Q: The target is methylglyoxal synthase, with this sequence: MKEVSVPATKRIALVAHDNRKEDLVSWVKAHREILSKHRLFGTGTTGKLISEETGLPVTRFLSGPLGGDQQIGAKIAEGDLDIVVFFWDPLTAQPHDPDVKALLRIAVLYNVPMACNRSTADYMISSPQFTISYEKVLLNFELLCES

The starting design is an 80-residue minibinder: ERRIDIEELREFYRRLYYRHPSGEKALIFRRNGRAYIFVFDPDDRIYPFRLSDFLDYIDDEDVSLDRFFEILRRFIRRRR

How does it sit on the target?

A: The complexes are models, so every structure and binding outcome here is computed rather than measured. The binder lays four strands across a mostly helical site. Its Leu27, Phe29, Phe38, Phe40 and Ile46 cover the target's Ala74, Ala77, Ile106, Leu109 and Tyr110. Its Arg15 and Arg19 form salt bridges with the target's Glu78 and Asp99, while its Arg34 and Arg50 both pair with Glu142. This design is the reference until a mutant outranks it.

Q: Take glutamate in place of the binder's Asp43, a loop residue that grazes the target's Lys101 and Arg105. Where does this mutant stand?

A: Level with the reference in predicted binding, so it is not kept. Glu43 makes a backbone hydrogen bond with Arg105, but the charge is the same and the extra length seems to add little.

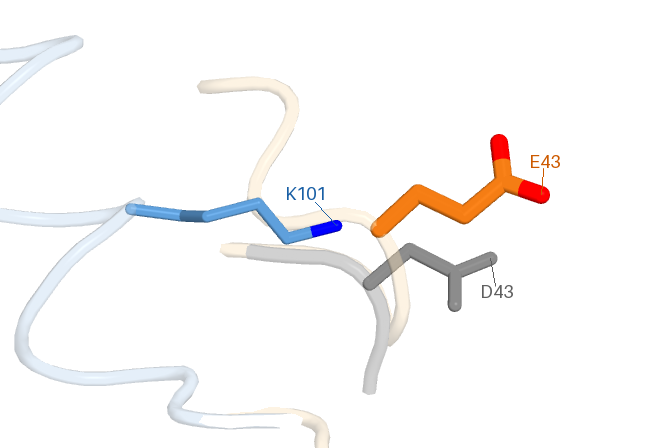
Glutamate in place of Asp43 near Lys101, with the old side chain gray, the new one orange and target residues blue. Only one of the repeated predictions is pictured each time, with dashes for its possible hydrogen bonds; only those that persist from model to model count as bonds in the text.

Q: Now tyrosine in place of Arg15 and phenylalanine in place of Arg50. In a loop, Arg15 touches the target's Ala74 and pairs with Glu78, close to the like-charged Lys75. On strand 4, Arg50 pairs with Glu142. What happens to binding?

A: Enhanced binding is predicted, and this becomes the reference. Tyr15 keeps the Ala74 contact, while Phe50 lies against the target's Glu142, Cys145 and Glu146. Broader packing and relief from Lys75 may outweigh the lost salt bridges, though neither change can be credited alone.

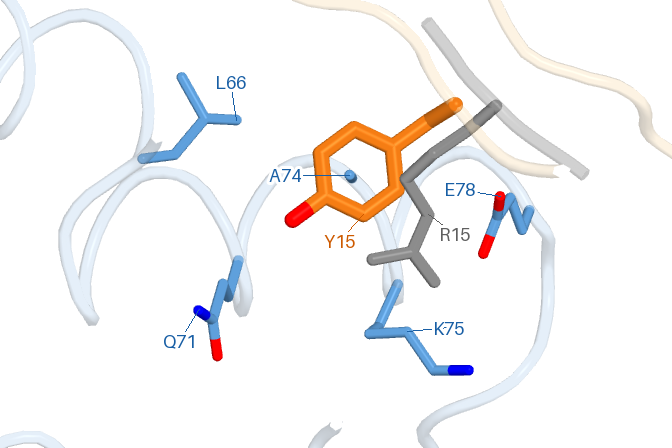
Tyrosine in place of Arg15, with the target's Ala74, Lys75 and Glu78.

Q: What is expected from glutamate in place of Asp43 with leucine in place of Ile46? Asp43 now has a backbone hydrogen bond with the target's Lys101, and Ile46, on strand 4, rests on Arg105 and Ile106.

A: Essentially no effect on binding is expected, and the reference stays. Glu43 keeps the bond. Leu46 only brushes Arg105 and Leu109, while the binder's Tyr36 gains the target's Phe141, perhaps in compensation.

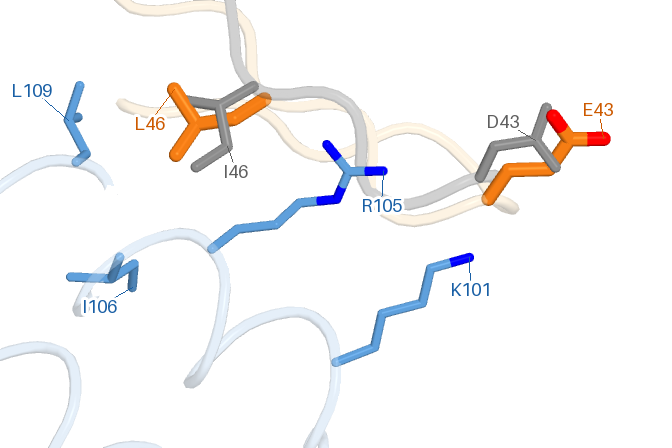
Leucine in place of Ile46 and glutamate in place of Asp43, with the target's Lys101, Arg105, Ile106 and Leu109.

Q: On strand 4, take valine in place of Asp44, leucine in place of Phe49 and arginine in place of Phe50. Asp44 contacts the target's Pro98, Lys101, Ala102 and Arg105. Phe49 grazes Cys145, and Phe50 covers Glu142, Cys145 and Glu146. How does that compare?

A: It is predicted to fall far behind the reference, with no reliable placement on the target. Losing both an acid beside basic residues and a packed ring could be responsible, but the changes cannot be separated.

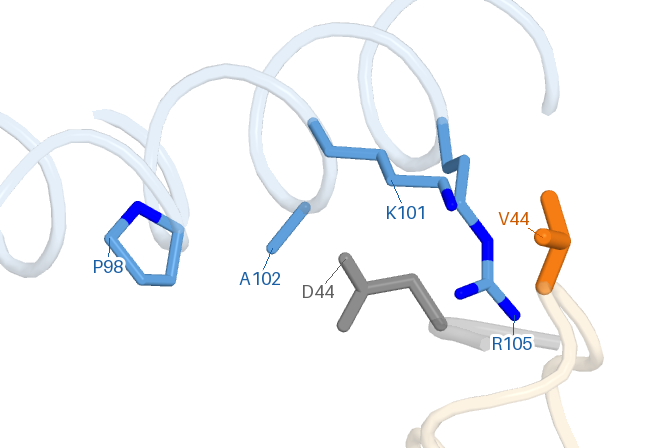
Valine in place of Asp44, with the target's Pro98, Lys101, Ala102 and Arg105.

Q: On strand 2, Arg31 hydrogen-bonds to the backbone of the target's Ile76 and Ala77 and leans on Glu78 and Tyr110. What follows from valine in place of Arg31?

A: Greatly reduced binding is predicted, and the model finds no convincing pose. Valine is short and its side chain cannot donate hydrogen bonds, so it probably removes an anchor.

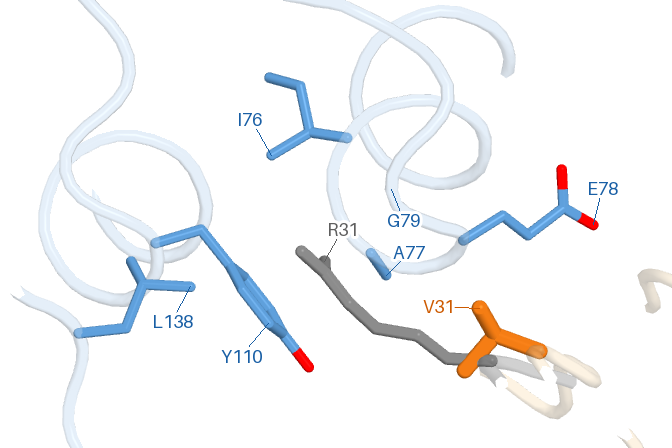
Valine in place of Arg31, laid onto the reference pose beside the target's Ile76, Ala77, Glu78 and Tyr110.

Q: Consider phenylalanine in place of Tyr17, isoleucine in place of Phe40 and lysine in place of Ile46. Tyr17 touches the target's Gln70 and hydrogen-bonds to Asp99. Phe40 covers Ala102 and Ile106, and Ile46 meets Arg105 and Ile106. What is the expected effect?

A: Binding is expected to diminish sharply, and the pose is unresolved. A lost hydroxyl, a smaller side chain over Ile106 and a positive charge beside Arg105 are all plausible causes.

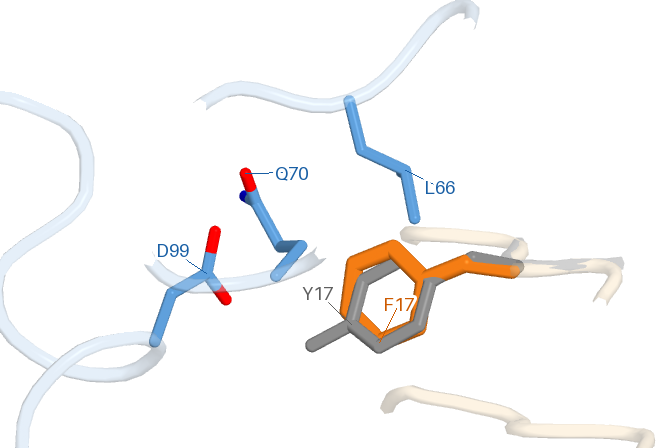
Phenylalanine in place of Tyr17, laid onto the reference pose near the target's Leu66, Gln70 and Asp99.

Q: Where does leucine in place of Phe38 stand? That strand 3 ring sits against the target's Leu109 and Tyr110.

A: Ahead of the reference in the predictions, so it takes over. Leu38 and the binder's Pro48 both gain the target's Phe141, although the binder's Lys25 loses Pro98. A smaller hydrophobic side chain may let the sheet settle more comfortably.

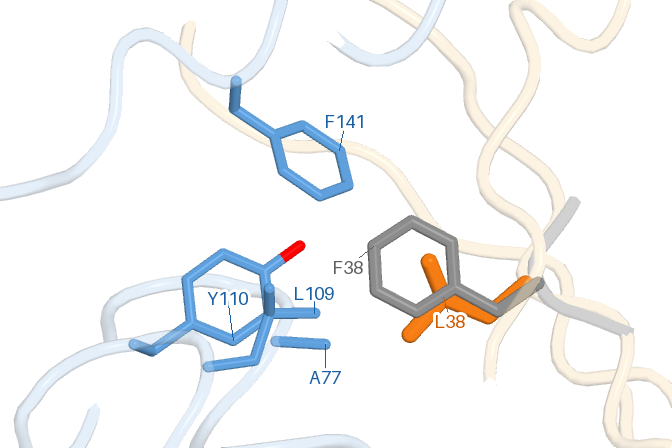
Leucine in place of Phe38, among the target's Ala77, Leu109, Tyr110 and Phe141.

Q: And the consequence of asparagine in place of Leu38, which contacts the target's Phe141?

A: Much weaker predicted binding, so leucine stays. Asn38 hydrogen-bonds to the target's Tyr110, but neither it nor the binder's Pro48 holds Phe141. The two side chains are similar in size, which suggests that this spot needs nonpolar character.

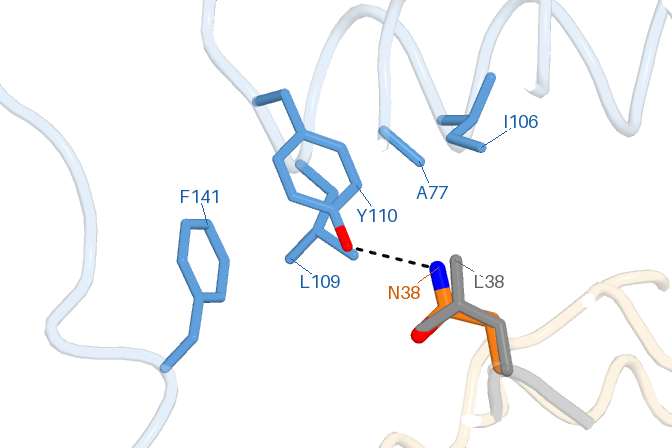
Asparagine in place of Leu38, with the target's Leu109, Tyr110 and Phe141.

Q: Asp44 lies against the target's Lys101 and Ala102, with a backbone hydrogen bond to Arg105. What should arginine in place of Asp44 do?

A: It is expected to diminish binding. Arg44 hardly reaches Arg105. The binder's Leu38 gains Leu109, but its Asp43 loses the Lys101 bond and its Ile46 loses Ile106. Repulsion from Lys101 and Arg105 is the likely reason.

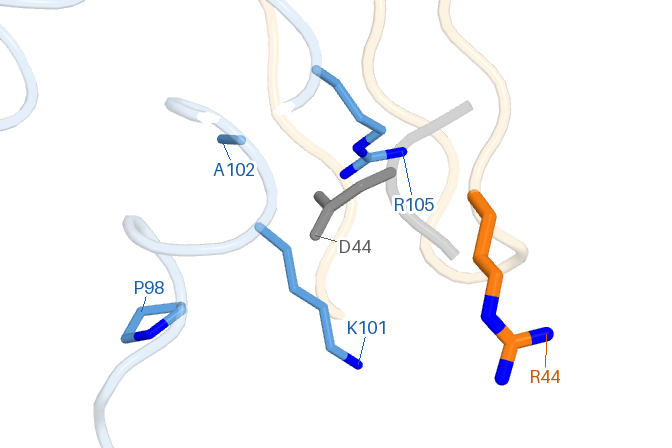
Arginine in place of Asp44, near the target's Lys101, Ala102 and Arg105.

Q: Phe29, on strand 2, touches the target's Ala77, Glu78 and Phe141. How does tryptophan in place of Phe29 rank?

A: Far behind the reference in modelled binding. Trp29 reaches the target's Ile106, Leu109 and Tyr110, hydrogen-bonding to the last, but the binder shifts. Despite other new contacts, its Tyr15, Tyr17 and Leu27 leave Gln71, Gln70 and Ala74 respectively. The larger ring apparently fits only by displacing its neighbours.

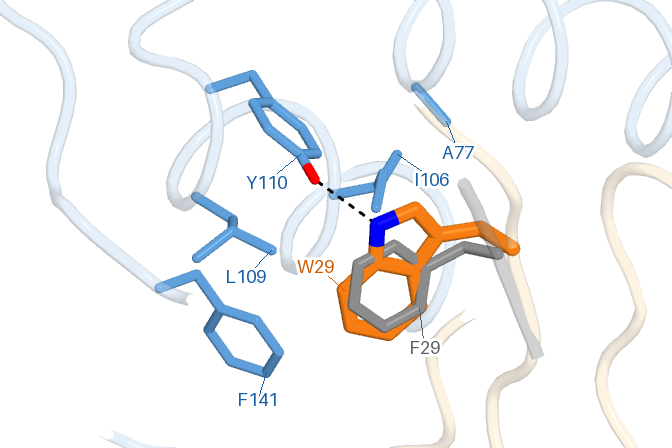
Tryptophan in place of Phe29, with the old binder laid onto the new pose beside the target's Ala77, Ile106, Leu109, Tyr110 and Phe141.

Q: What comes of arginine in place of Phe49, which only skims the target's Cys145?

A: Strongly reduced binding is predicted. Arg49 brushes Leu144 and Cys145, while the binder's Arg31 and Asp43 lose hydrogen bonds with the target's Ile76 and Lys101. The local contacts do not explain so large a drop. Possibly a hydrophobic residue here supports the binder's own fold.

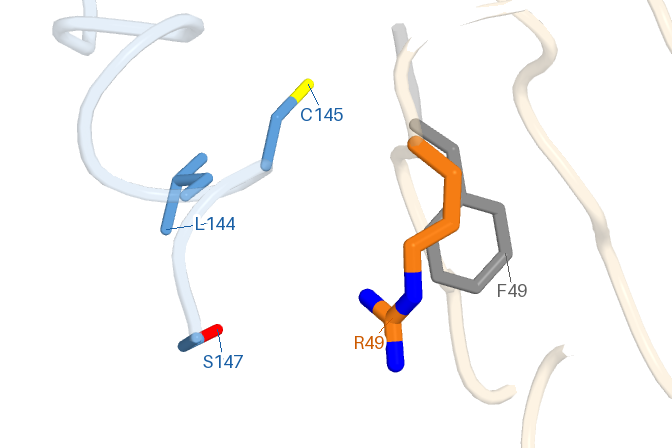
Arginine in place of Phe49, near the target's Leu144, Cys145 and Ser147.

Q: Ile46 currently nestles against the target's Arg105, Ile106 and Leu109. What is expected of tyrosine in place of Ile46?

A: It is expected to diminish binding greatly. Tyr46 misses Ile106, and although the binder's Leu38 gains Leu109, its Asp43 and Asp44 lose their hold on Lys101 and Ala102. Since leucine was tolerated here, the ring's bulk probably lifts this end of the strand.

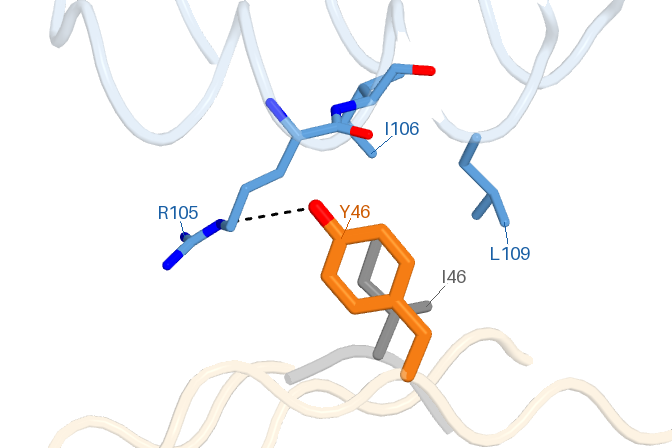
Tyrosine in place of Ile46, with the target's Arg105, Ile106 and Leu109.

Q: Where does tyrosine in place of Phe50 stand, given the ring's contacts with the target's Glu142, Cys145 and Glu146?

A: Behind the reference, by prediction. Tyr50 hydrogen-bonds to Glu146 and keeps Cys145, but leaves Glu142. The new bond may not repay the lost packing.

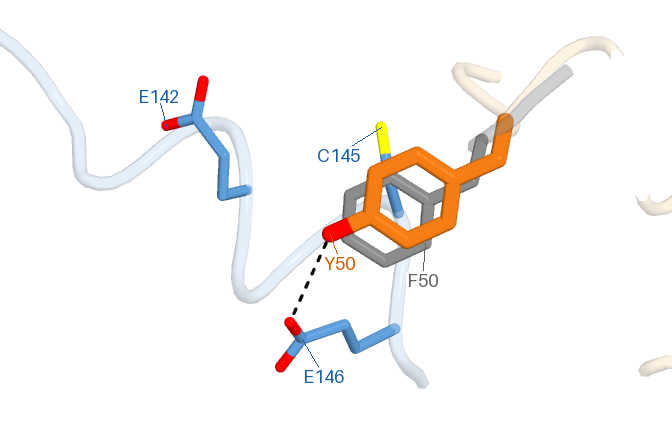
Tyrosine in place of Phe50, beside the target's Glu142, Cys145 and Glu146.

Q: Take proline in place of Tyr15, which touches the target's Gln71 and Ala74, and glutamate in place of Asn32, a loop residue with no lasting target contact. What happens to binding?

A: It is predicted to be about unaltered, so neither change is kept. Pro15 meets Ala74 and Glu78, and Glu32 forms a salt bridge with the target's Lys2. Exposed salt bridges often add little, which may apply here.

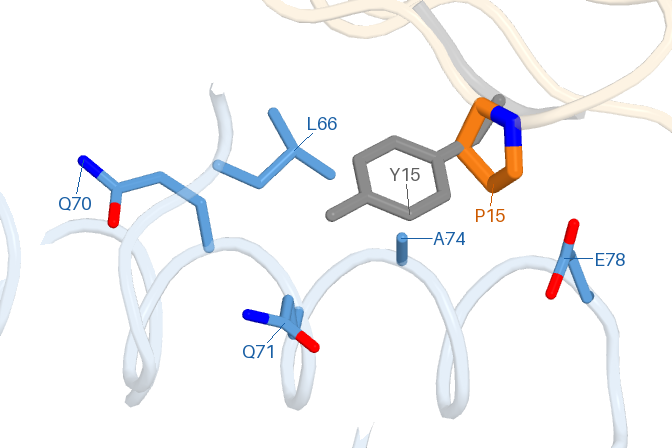
Proline in place of Tyr15, with the target's Gln71, Ala74 and Glu78.

Q: Now combine proline in place of Tyr15 with tryptophan in place of Glu24 and leucine in place of Phe49. Tyr15 touches the target's Gln71 and Ala74, Glu24 has no regular partner there, and Phe49 grazes Cys145. What is expected?

A: Binding is expected to improve, and all three enter the reference. Pro15 contacts Ala74 and Glu78, Trp24 makes no persistent contact, and Leu49 still just skims Cys145. The binder's Leu38 gains the target's Leu109, and its Arg79 bonds to the backbone of Glu146. The benefit may be indirect, and no single change can claim it.

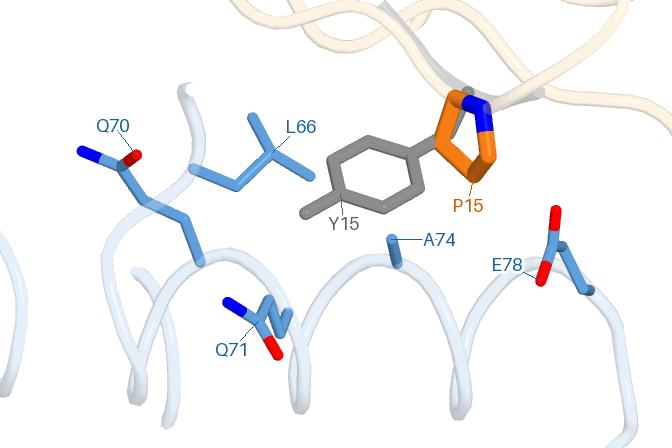
Proline in place of Tyr15, near the target's Leu66, Gln71, Ala74 and Glu78.

Q: How does lysine in place of Asp44 compare? The aspartate still meets the target's Lys101, Ala102 and Arg105.

A: It trails the reference in predicted binding. Lys44 keeps only a glancing contact with Arg105, and the binder's Arg79 loses its Glu146 bond. As with arginine, a positive charge seems ill suited to this basic patch.

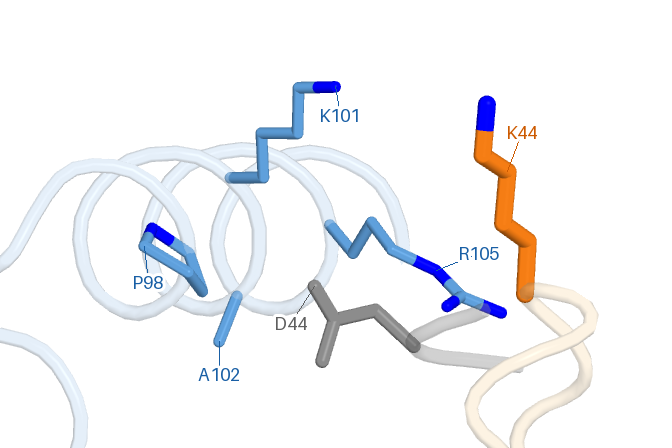
Lysine in place of Asp44, with the target's Lys101, Ala102 and Arg105.

Q: What results from lysine in place of Leu27, asparagine in place of Arg30 and phenylalanine in place of Leu49? Leu27 rests on the target's Ala74, while Arg30 and Leu49 graze Glu78 and Cys145 respectively.

A: Severely reduced binding is predicted, without a trustworthy pose. Burying a charge against Ala74 is a plausible cause, but the lysine change is not isolated.

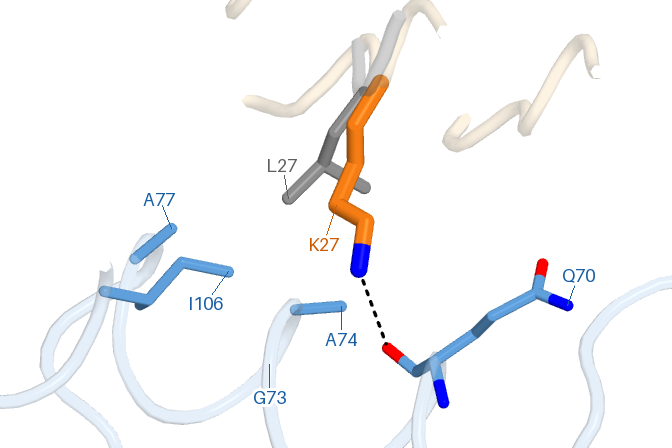
Lysine in place of Leu27, among the target's Gly73, Ala74, Ala77 and Ile106.

Q: Consider glutamate in place of Arg34, and tyrosine in place of both Phe40 and Phe50. Arg34 pairs with the target's Glu142, Phe40 covers Ala102 and Ile106, and Phe50 meets Glu142, Cys145 and Glu146. What is the expected effect?

A: Binding is expected to drop steeply. Glu34 has no stable partner, Tyr40 scarcely touches Ile106, and Tyr50 leaves Glu142. The binder's Leu38 gains Ile106, but its Arg79 loses the Glu146 bond. Tyr50 was unfavourable alone, and the charge reversal and poorer packing at position 40 may compound that.

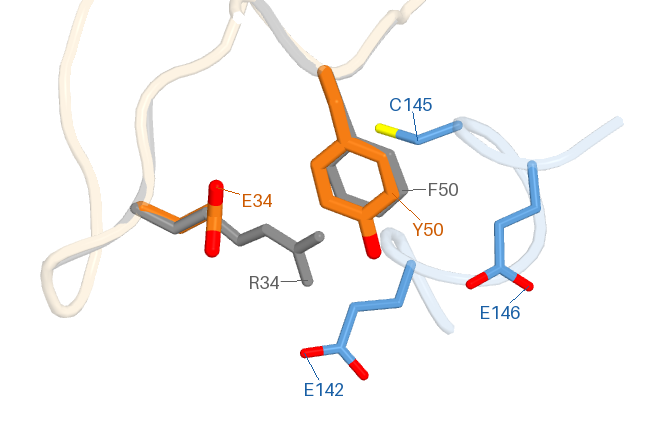
Tyrosine in place of Phe50 and glutamate in place of Arg34, with the target's Glu142, Cys145 and Glu146.

Q: Where do glutamine in place of Pro15, phenylalanine in place of Ile46 and glutamate in place of Arg79 leave things? Pro15 touches the target's Ala74 and Glu78, and Ile46 its Arg105, Ile106 and Leu109. Arg79, on helix 3, bonds to the backbone of Cys145 and Glu146.

A: Far behind the reference, the models suggest, with no dependable pose. A ring at position 46 recalls the tyrosine result, and glutamate cannot donate arginine's hydrogen bonds, but each change's share is unknown.

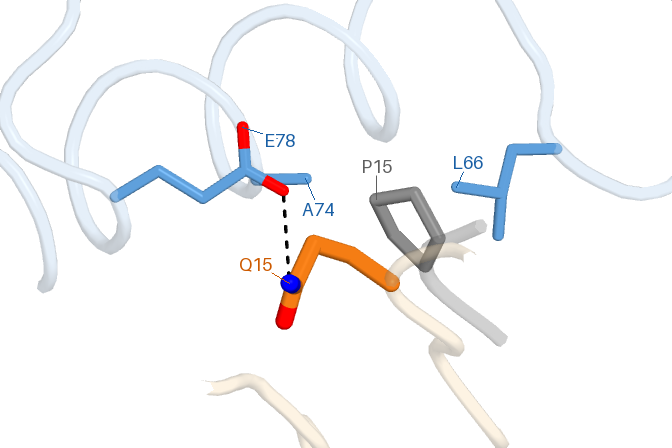
Glutamine in place of Pro15, near the target's Leu66, Ala74 and Glu78.

Q: Which design is best overall?

A: The one carrying Pro15, Trp24, Leu38, Leu49 and Phe50. It has a confidently modelled interface and is predicted to bind far better than the start. Its sequence is: ERRIDIEELREFYRPLYYRHPSGWKALIFRRNGRAYILVFDPDDRIYPLFLSDFLDYIDDEDVSLDRFFEILRRFIRRRR

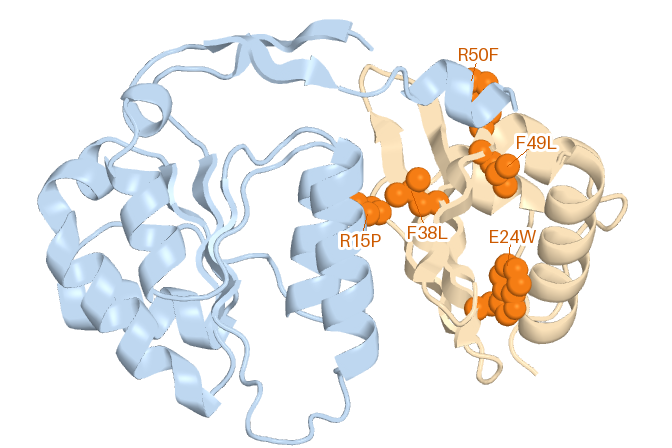
The final complex, with the target pale blue, the binder pale orange and side chains that differ from the start as orange spheres.

Q: What does this target want from a binder?

A: The predictions favor a closely fitted hydrophobic sheet over the target's Ala74, Ala77, Ile106 and Leu109. On the binder, that means phenylalanine at 29, leucine at 38 and isoleucine or leucine at 46. Leu27 and Phe40 complete the patch, though they were changed only alongside other residues.

Around it, the models favor the binder's Arg31 reaching the target's backbone at Ile76 and Ala77, Asp44 beside Lys101 and Arg105, and Phe50 against Glu142, Cys145 and Glu146. The binder's Arg19, Arg34 and Arg79 add polar links whose individual worth is untested.

They disfavor larger rings at binder positions 29 and 46, a polar residue at 38, positive charge at 44 or 49, and a hydroxyl on the ring at 50. A new hydrogen bond that comes at the expense of packing is repeatedly predicted to be a poor trade.